How can a small protein grip a surface that offers both the edge of a β-sheet and the flank of a helix? Backbone groups along the edge need hydrogen-bond partners, nonpolar side chains need cover, and charges need water or a counter-charge. Here that surface belongs to a DUF4279 domain-containing protein from Streptomyces, and the binder is a 66-residue minibinder.

Target sequence: MEYAQSEYPWTAATATLEVRGDTLEPDVVSTRLGLTPHGKKAPGPDPRGYDGDSAGLWMLDASPWPGKSLAEQLEELSEVVEAHADALRELQDSGCEVRVVAFGFVGGVAHLEISAECVRRLGAQGISLHLDPSSNSR

Starting binder: MSRRVIYEVEFRDDDGELRELVLVEEDDEEEDAEAFEELFFLVLRKVEELPVRSFKVIIIVEDVRR

The two are predicted to dock like this:
Amino acid sequence: MEYAQSEYPWTAATATLEVRGDTLEPDVVSTRLGLTPHGKKAPGPDPRGYDGDSAGLWMLDASPWPGKSLAEQLEELSEVVEAHADALRELQDSGCEVRVVAFGFVGGVAHLEISAECVRRLGAQGISLHLDPSSNSR
Amino acid sequence: MSRRVIYEVEFRDDDGELRELVLVEEDDEEEDAEAFEELFFLVLRKVEELPVRSFKVIIIVEDVRR
Repeated sequence: MEYAQSEYPWTAATATLEVRGDTLEPDVVSTRLGLTPHGKKAPGPDPRGYDGDSAGLWMLDASPWPGKSLAEQLEELSEVVEAHADALRELQDSGCEVRVVAFGFVGGVAHLEISAECVRRLGAQGISLHLDPSSNSR
Repeated sequence: MSRRVIYEVEFRDDDGELRELVLVEEDDEEEDAEAFEELFFLVLRKVEELPVRSFKVIIIVEDVRR
């Protein structure tokens, strides 16, 4: 089966560079990278009492230009990772987890094409790609 | 209220020929939705071994009741 540029879109799909750590103050990440995050959370207790939400979190979304596919968003973030490799490595050495996450709503089936170069850039930095599809879209 | 995710990863060369196909199922525990992260390391090996510029992930999501 051949795929040209097929459109099985994830609805509301966003690729995000995520830095997470049990004691991470997210403004440290902003300062070290020279980047302004889309979202951040200081470390602290989860309001619901679960232990999985206590970590500090720093999140940078790819640029949301009209028509930018999830694949293009991943390319952009892989370039950010490469450009900030030393700072990200220092954060990893301090115990932070760094990953790229693709989140979106999938109404049953979706396709995502990822370049080999994107994967090589992430792998060279020890940064994993995580896919987080959701069936909640209507 | 569980969720099943299947990842079908297709590695095709520039001529469109399928070189490798990998299937991975995420287990149905919602909090452990990281099956693709484990697959990511396999993908790294495949992009180093195969003459491919890109790969396609087909993602199938279904709600599973028990």

All structures and effects described here come from computational prediction, and real binding may differ.

At the start, the binder's third strand pairs with the target's backbone from Gly108 to Ala116. Its helix lies against target Val119, Gly123 and Leu129, and its first strand reaches target Leu131 and Pro133. Each mutant is built from and compared with the reference, the best design so far. Swaps are always in the binder.

What does F55L/I59T do? Both positions are in the binder's third strand, where Phe55 touches target Ile114 and Val119, and Ile59 touches target Trp10 and Pro133.

Prediction: The mutant ranks better and becomes the reference. Both backbone pairings survive, Thr59 keeps those neighbors, and Leu55 holds Ile114 but not Val119. These contacts do not explain the gain.

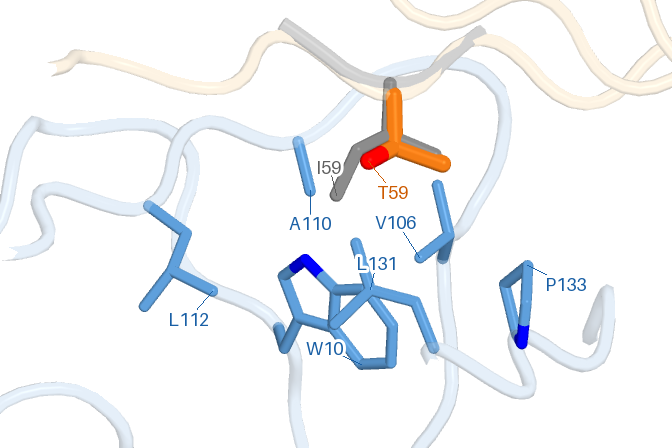
I59T near target Trp10, Val106, Ala110 and Pro133, with the old side chain gray, the new one orange and target residues blue. Dashes in these pictures mark polar contacts in a single prediction; some don't hold up in repeat predictions, and the text doesn't count them.

How does R53M/V57L fare? In the same strand, Arg53 and Val57 make backbone hydrogen bonds to target Ala116 and Leu112, respectively.

Prediction: It ranks far worse, and the calculation cannot place the binder reliably. Leucine is less suited to strands than valine and may disturb the pairing, but either swap could be responsible.

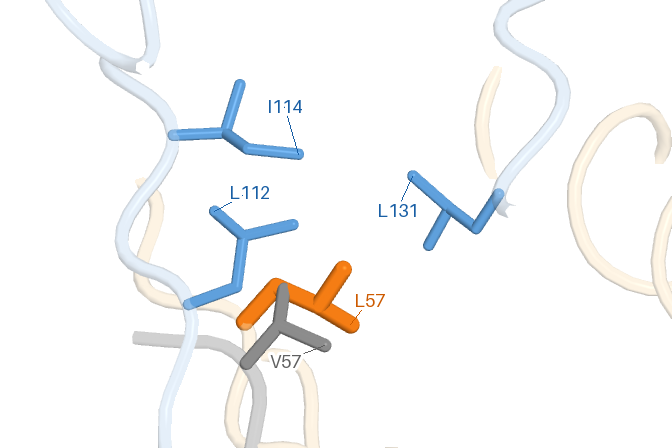
V57L with target Leu112, Ile114 and Leu131.

What follows from A33G/L44Y/R53D/S54K? In the binder's helix, Ala33 has no lasting contact and Leu44 covers target Val119 and Gly123. In its strand, Arg53 pairs with target Ala116 and Ser54 hydrogen-bonds to target Glu113.

Prediction: This mutant is predicted to bind better and is carried forward. Tyr44 extends its coverage to target Arg120 and Ala124, Lys54 forms a salt bridge with Glu113, Asp53 keeps the pairing, and Gly33 grazes target His130. Broader packing and complementary charge plausibly help, though no swap is isolated.

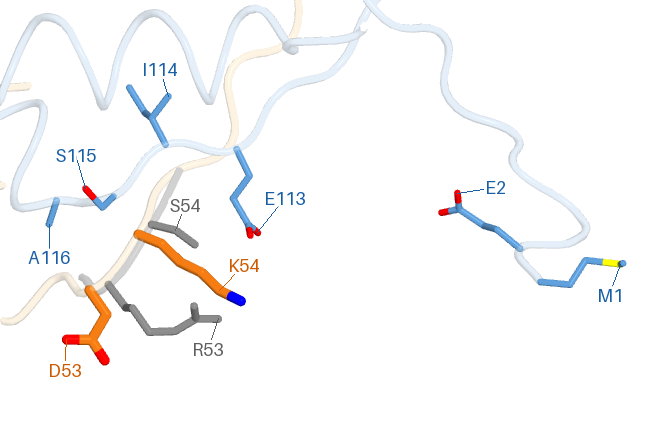
S54K and R53D with target Glu113, Ile114, Ser115 and Ala116.

What about I58H/T59Y? Binder Ile58 rests against target His111, while Thr59 now touches target Trp10, Val106 and Pro133.

Prediction: The ranking is about level, so the reference stays. His58 trades His111 for a hydrogen bond to target Glu7. Tyr59 leaves Trp10 and leans on target Ala110, with its backbone pairing intact. Gains and losses may cancel.

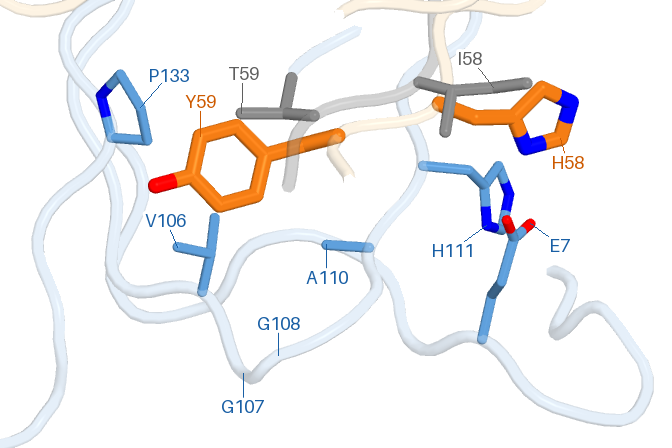
T59Y and I58H with target Glu7, Val106, Ala110, His111 and Pro133.

How does the binder respond to M1Q/R3K? Its terminal Met1 brushes target Ser135. Arg3, in the first strand, forms a salt bridge with target Asp132 and both touches Pro133 and hydrogen-bonds to its backbone.

Prediction: The calculation strongly disfavors the pair. Lys3 keeps only the hydrogen bond, and Gln1 makes no lasting contact. Arginine's broad guanidinium group may offer something that charge alone cannot, although the Met1 swap could contribute.

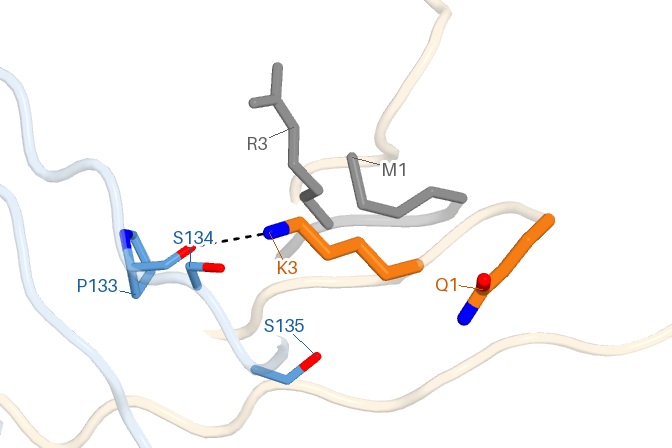
R3K and M1Q with target Pro133, Ser134 and Ser135, the old binder overlaid on the new pose.

What happens with R3Y/Y7F/L23V? Binder Arg3 engages target Asp132 and Pro133, its strand neighbor Tyr7 lightly touches target Leu129 and Leu131, and Leu23 in the second strand has no stable partner.

Prediction: The mutant ranks lower. Tyr3 reaches target Val106 and the Pro133–Ser135 stretch but cannot form a salt bridge, Phe7 skims Leu131, and Val23 stays uninvolved. The binder shifts, and its Glu37 loses target His130. Removing arginine is again a possible cause.

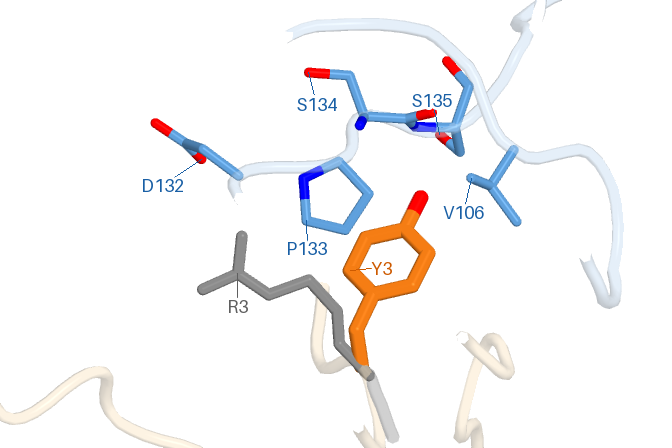
R3Y with target Val106, Asp132, Pro133, Ser134 and Ser135.

Where does D14K/K56I/R65P rank? Binder Asp14 and Arg65 are loop residues without lasting target contacts, and Lys56 in the third strand just brushes target Leu112.

Prediction: It ranks higher and becomes the reference. Ile56 lies against target Glu113, and binder Tyr7 regains a hydrogen bond to the backbone of target Leu131. A β-branched residue may steady the pairing strand, though the loop swaps, still out of contact, could act indirectly.

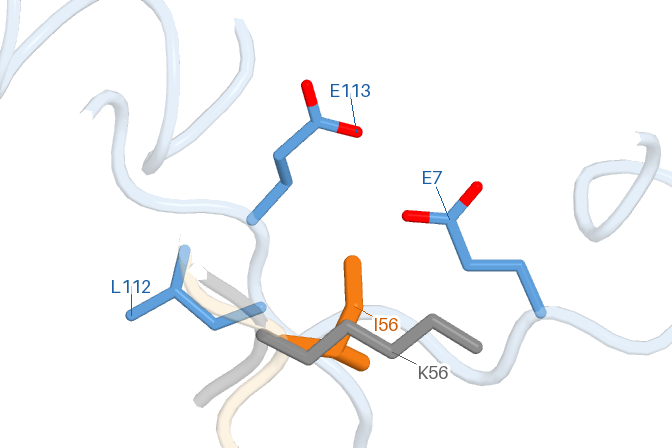
K56I with target Glu7, Leu112 and Glu113.

What is the effect of R12Y/L21I? Arg12 and Leu21 lie in the binder's first and second strands, and neither consistently meets the target.

Prediction: The ranking hardly moves, and the reference is kept. Neither new side chain gains a partner, which fits positions outside the interface.

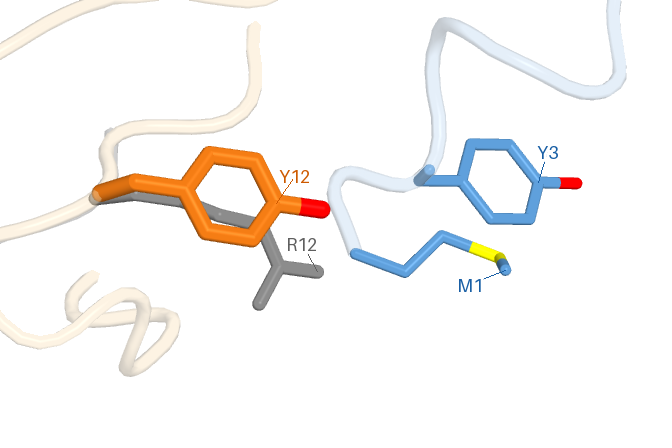
R12Y with target Met1 and Tyr3.

How does E37Q/K54E compare? Glu37 in the binder's helix touches target Ser128 and His130, while Lys54 makes the salt bridge to target Glu113.

Prediction: It is predicted to bind far worse. Gln37 retains only Ser128, and the strand slips out of register: binder Glu54 takes over target Ala116 from Asp53, and Ile56 takes over target Ile114 from Leu55. Repulsion between Glu54 and Glu113 may encourage the slip.

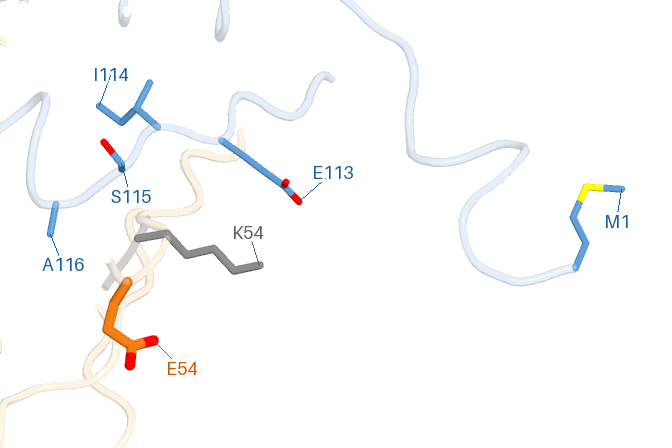
K54E with target Glu113, Ile114, Ser115 and Ala116.

What does F40E/F41N bring? From the binder's helix, Phe40 contacts target Val119, Leu122, Ser128 and Leu129, and Phe41 contacts Ser128.

Prediction: The mutant ranks far lower. Glu40 hydrogen-bonds to the Leu129 backbone but abandons Val119 and Leu122, and Asn41 loses contact. A polar bond probably cannot repay the loss of aromatic cover over this nonpolar patch.

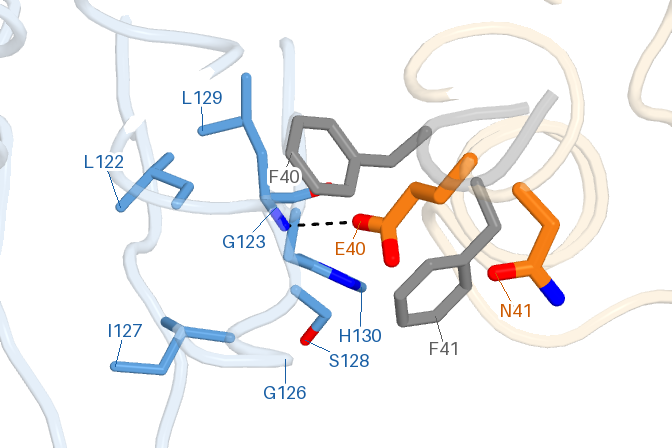
F40E and F41N with target Leu122, Gly123, Ile127, Ser128 and Leu129.

How is V52L/T59V judged? Val52, in the loop before the binder's third strand, has a backbone hydrogen bond with target Arg120. Thr59 touches target Trp10, Val106 and Pro133.

Prediction: The calculation disfavors it. Leu52 loses the hydrogen bond, and Val59 loses Val106 while staying paired. Since position 59 has accepted quite different side chains, the disturbed loop seems the likelier cause.

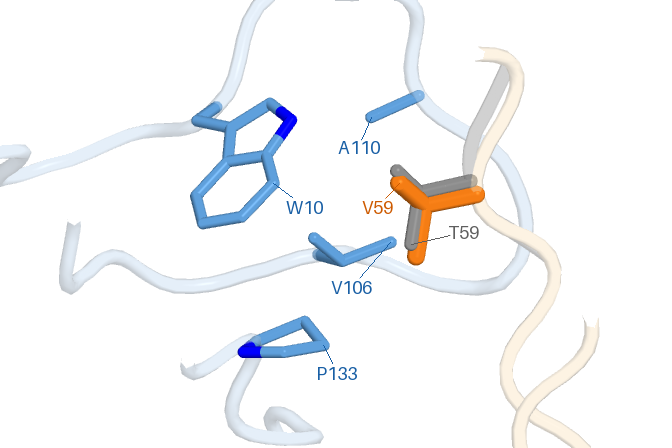
T59V with target Trp10, Val106, Ala110 and Pro133.

What comes of F36A/K54I? Phe36 in the binder's helix covers target Leu129 and Leu131, and Lys54 faces target Glu113.

Prediction: This pair ranks far worse. Ala36 hardly reaches the leucines, the binder shifts, and the strand slips again, with Ile54 pairing to target Ala116. Slipping therefore does not require a negative charge at 54. Lost helix packing and the lost polar partner for Glu113 may both count.

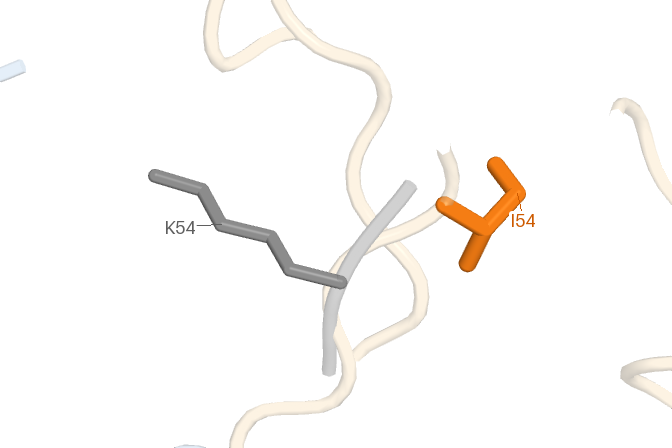
K54I, with the old binder overlaid on the new pose and no target residue near enough to draw.

What does V52D/D53W do? At the entrance to the binder's third strand, Val52 and Asp53 make backbone hydrogen bonds with target Arg120 and Ala116, respectively.

Prediction: The mutant is strongly disfavored. Both bonds vanish, and farther along, binder Ile58 and Ile60 lose target His111 and Val109. The swaps may distort the turn that positions the whole strand.

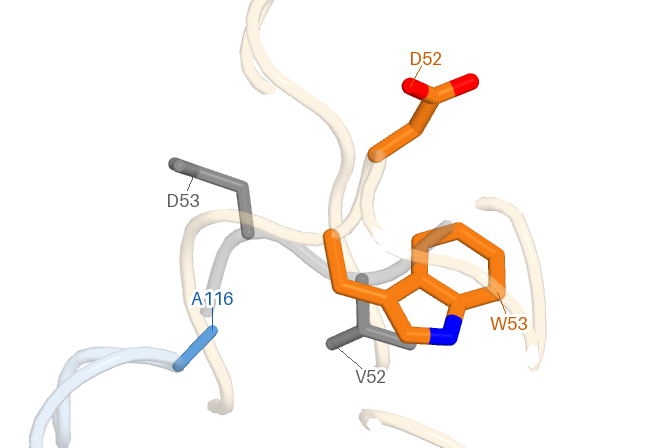
D53W and V52D with target Ala116.

How does E37N/V47T/K54N fare? In the binder's helix, Glu37 touches target Ser128 and His130, and Val47 nestles against target Ala116, Val119 and Arg120. Lys54 bridges to target Glu113.

Prediction: It ranks far lower, with a shifted pose. Asn37 keeps only Ser128, the more polar Thr47 merely grazes Val119, and Asn54 pairs with Ala116. That recurring slip points to position 54, though weaker packing at 47 could add to the loss.

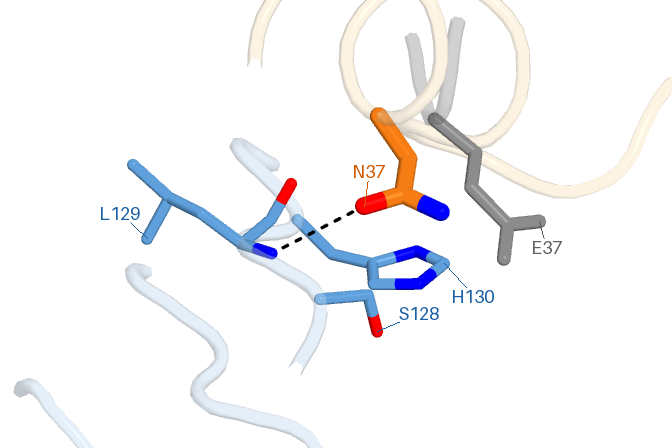
E37N with target Ser128, Leu129 and His130.

What about Y7F/D32A? Binder Tyr7 touches target Leu131 and hydrogen-bonds to its backbone, while Asp32 in the helix has no lasting partner.

Prediction: The calculation favors this mutant, which becomes the reference. Phe7 contacts Leu131 and target Pro133, and Ala32 brushes Leu131. Binder Gly33 now makes a backbone hydrogen bond with Leu131, and binder Glu29 bonds to target Ser135. Removing a hydroxyl and a charge may let the helix settle closer. Lys54 loses its salt bridge, so that bond appears dispensable, and Y7F alone seems unlikely to explain the earlier R3Y/Y7F/L23V result.

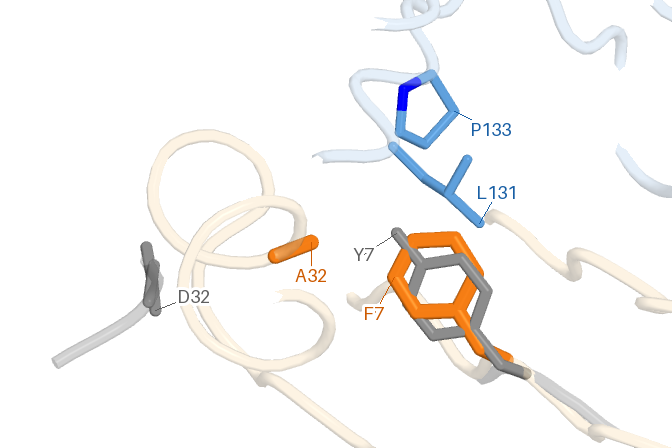
Y7F and D32A with target Leu131 and Pro133.

Where does R3Q/E29T/A32M/I58M rank? Binder Arg3 and Glu29 now both hydrogen-bond to target Ser135, Ala32 brushes target Leu131, and Ile58 rests against target His111.

Prediction: It is predicted to bind worse. Gln3 makes only glancing contact, and Thr29 and Met32 make none that lasts. Met58 adds target Val109, which apparently does not offset the lost bonds to Ser135.

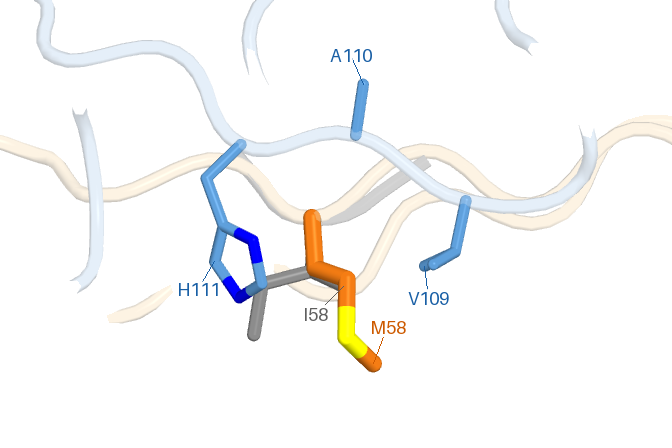
I58M with target Val109, Ala110 and His111.

What follows from D15N/E37A? Asp15 sits in a binder loop, out of contact. Glu37 now forms a salt bridge with target Arg99 and hydrogen bonds with target Ser128 and His130.

Prediction: The two designs rank about equally, and the reference stays. Asn15 remains uninvolved, Ala37 only touches His130, and the Lys54 salt bridge returns. Glu37's polar bonds may barely repay the cost of shedding water. This also points toward the accompanying swaps as the cause of the E37Q and E37N mutants' losses.

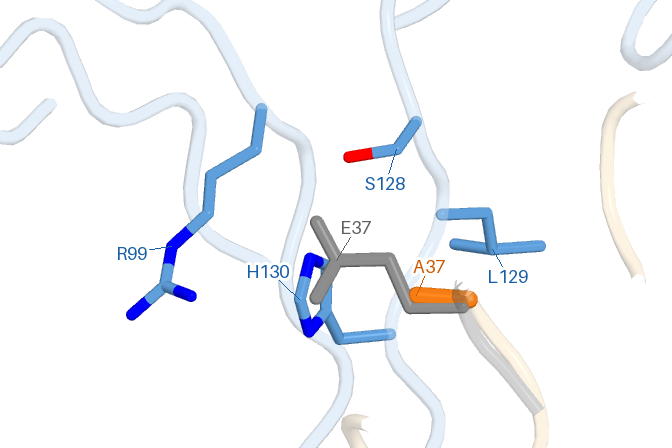
E37A with target Arg99, Ser128, Leu129 and His130.

How does F40N/L55W compare? Binder Phe40 spans target Val119, Leu122, Ser128 and Leu129, while Leu55 pairs with target Ile114 and touches Val119.

Prediction: The mutant ranks far worse. Trp55 stays paired and contacts both Ile114 and Val119, but Asn40 gives up Val119 and Leu122, as Glu40 did. Uncovering that patch is the likely cost, though tryptophan's bulk may contribute.

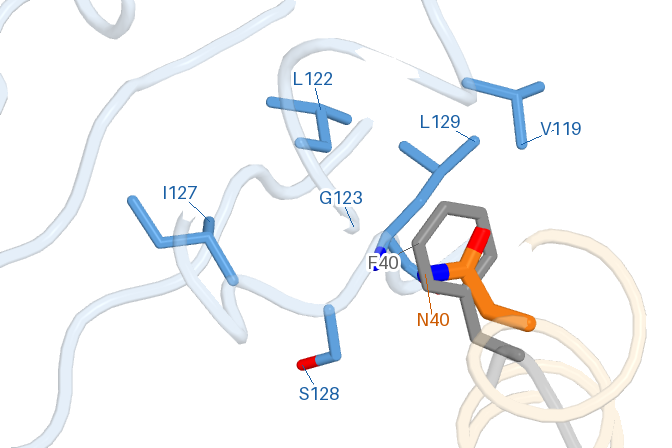
F40N with target Val119, Leu122, Ser128 and Leu129.

The best design overall is the reference reached with Y7F/D32A. It carries Y7F/D14K/D32A/A33G/L44Y/R53D/S54K/F55L/K56I/I59T/R65P, ranks far better than the start, and has a confidently predicted interface.

Final binder: MSRRVIFEVEFRDKDGELRELVLVEEDDEEEAGEAFEELFFLVYRKVEELPVDKLIVITIVEDVPR

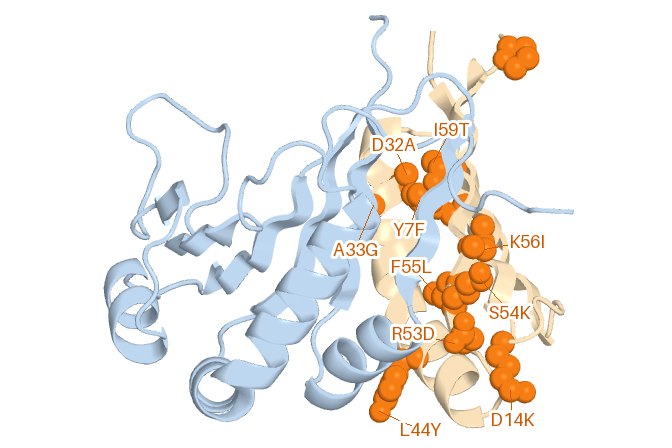
The final complex, with the target pale blue, the binder pale orange and side chains that differ from the start shown as orange spheres.

For this target, the predictions favor a binder strand paired in register, with positions 53, 55, 57, 59 and 61 meeting target Ala116, Ile114, Leu112, Ala110 and Gly108. They favor Val52 and Asp53 at its entrance, lysine at 54 facing target Glu113, and mostly β-branched residues beyond Leu55.

Alongside the strand, they favor nonpolar and aromatic cover: binder Phe36 and Phe40 over the patch formed by target Val119, Leu122, Leu129 and Leu131, with Phe41 beside it and Tyr44 and Val47 against the target's helix. Near target Leu131 to Ser135, they favor binder Arg3, Phe7 and small residues at 32 and 33. Positions 37, 58 and 59 appear more forgiving.

The calculation disfavors mutants that put polar residues at 40, shrink Phe36, replace Arg3, alter Val52, or put Met or Trp at 53 or Glu, Ile or Asn at 54. Because every mutant combines swaps, each of these preferences remains an inference.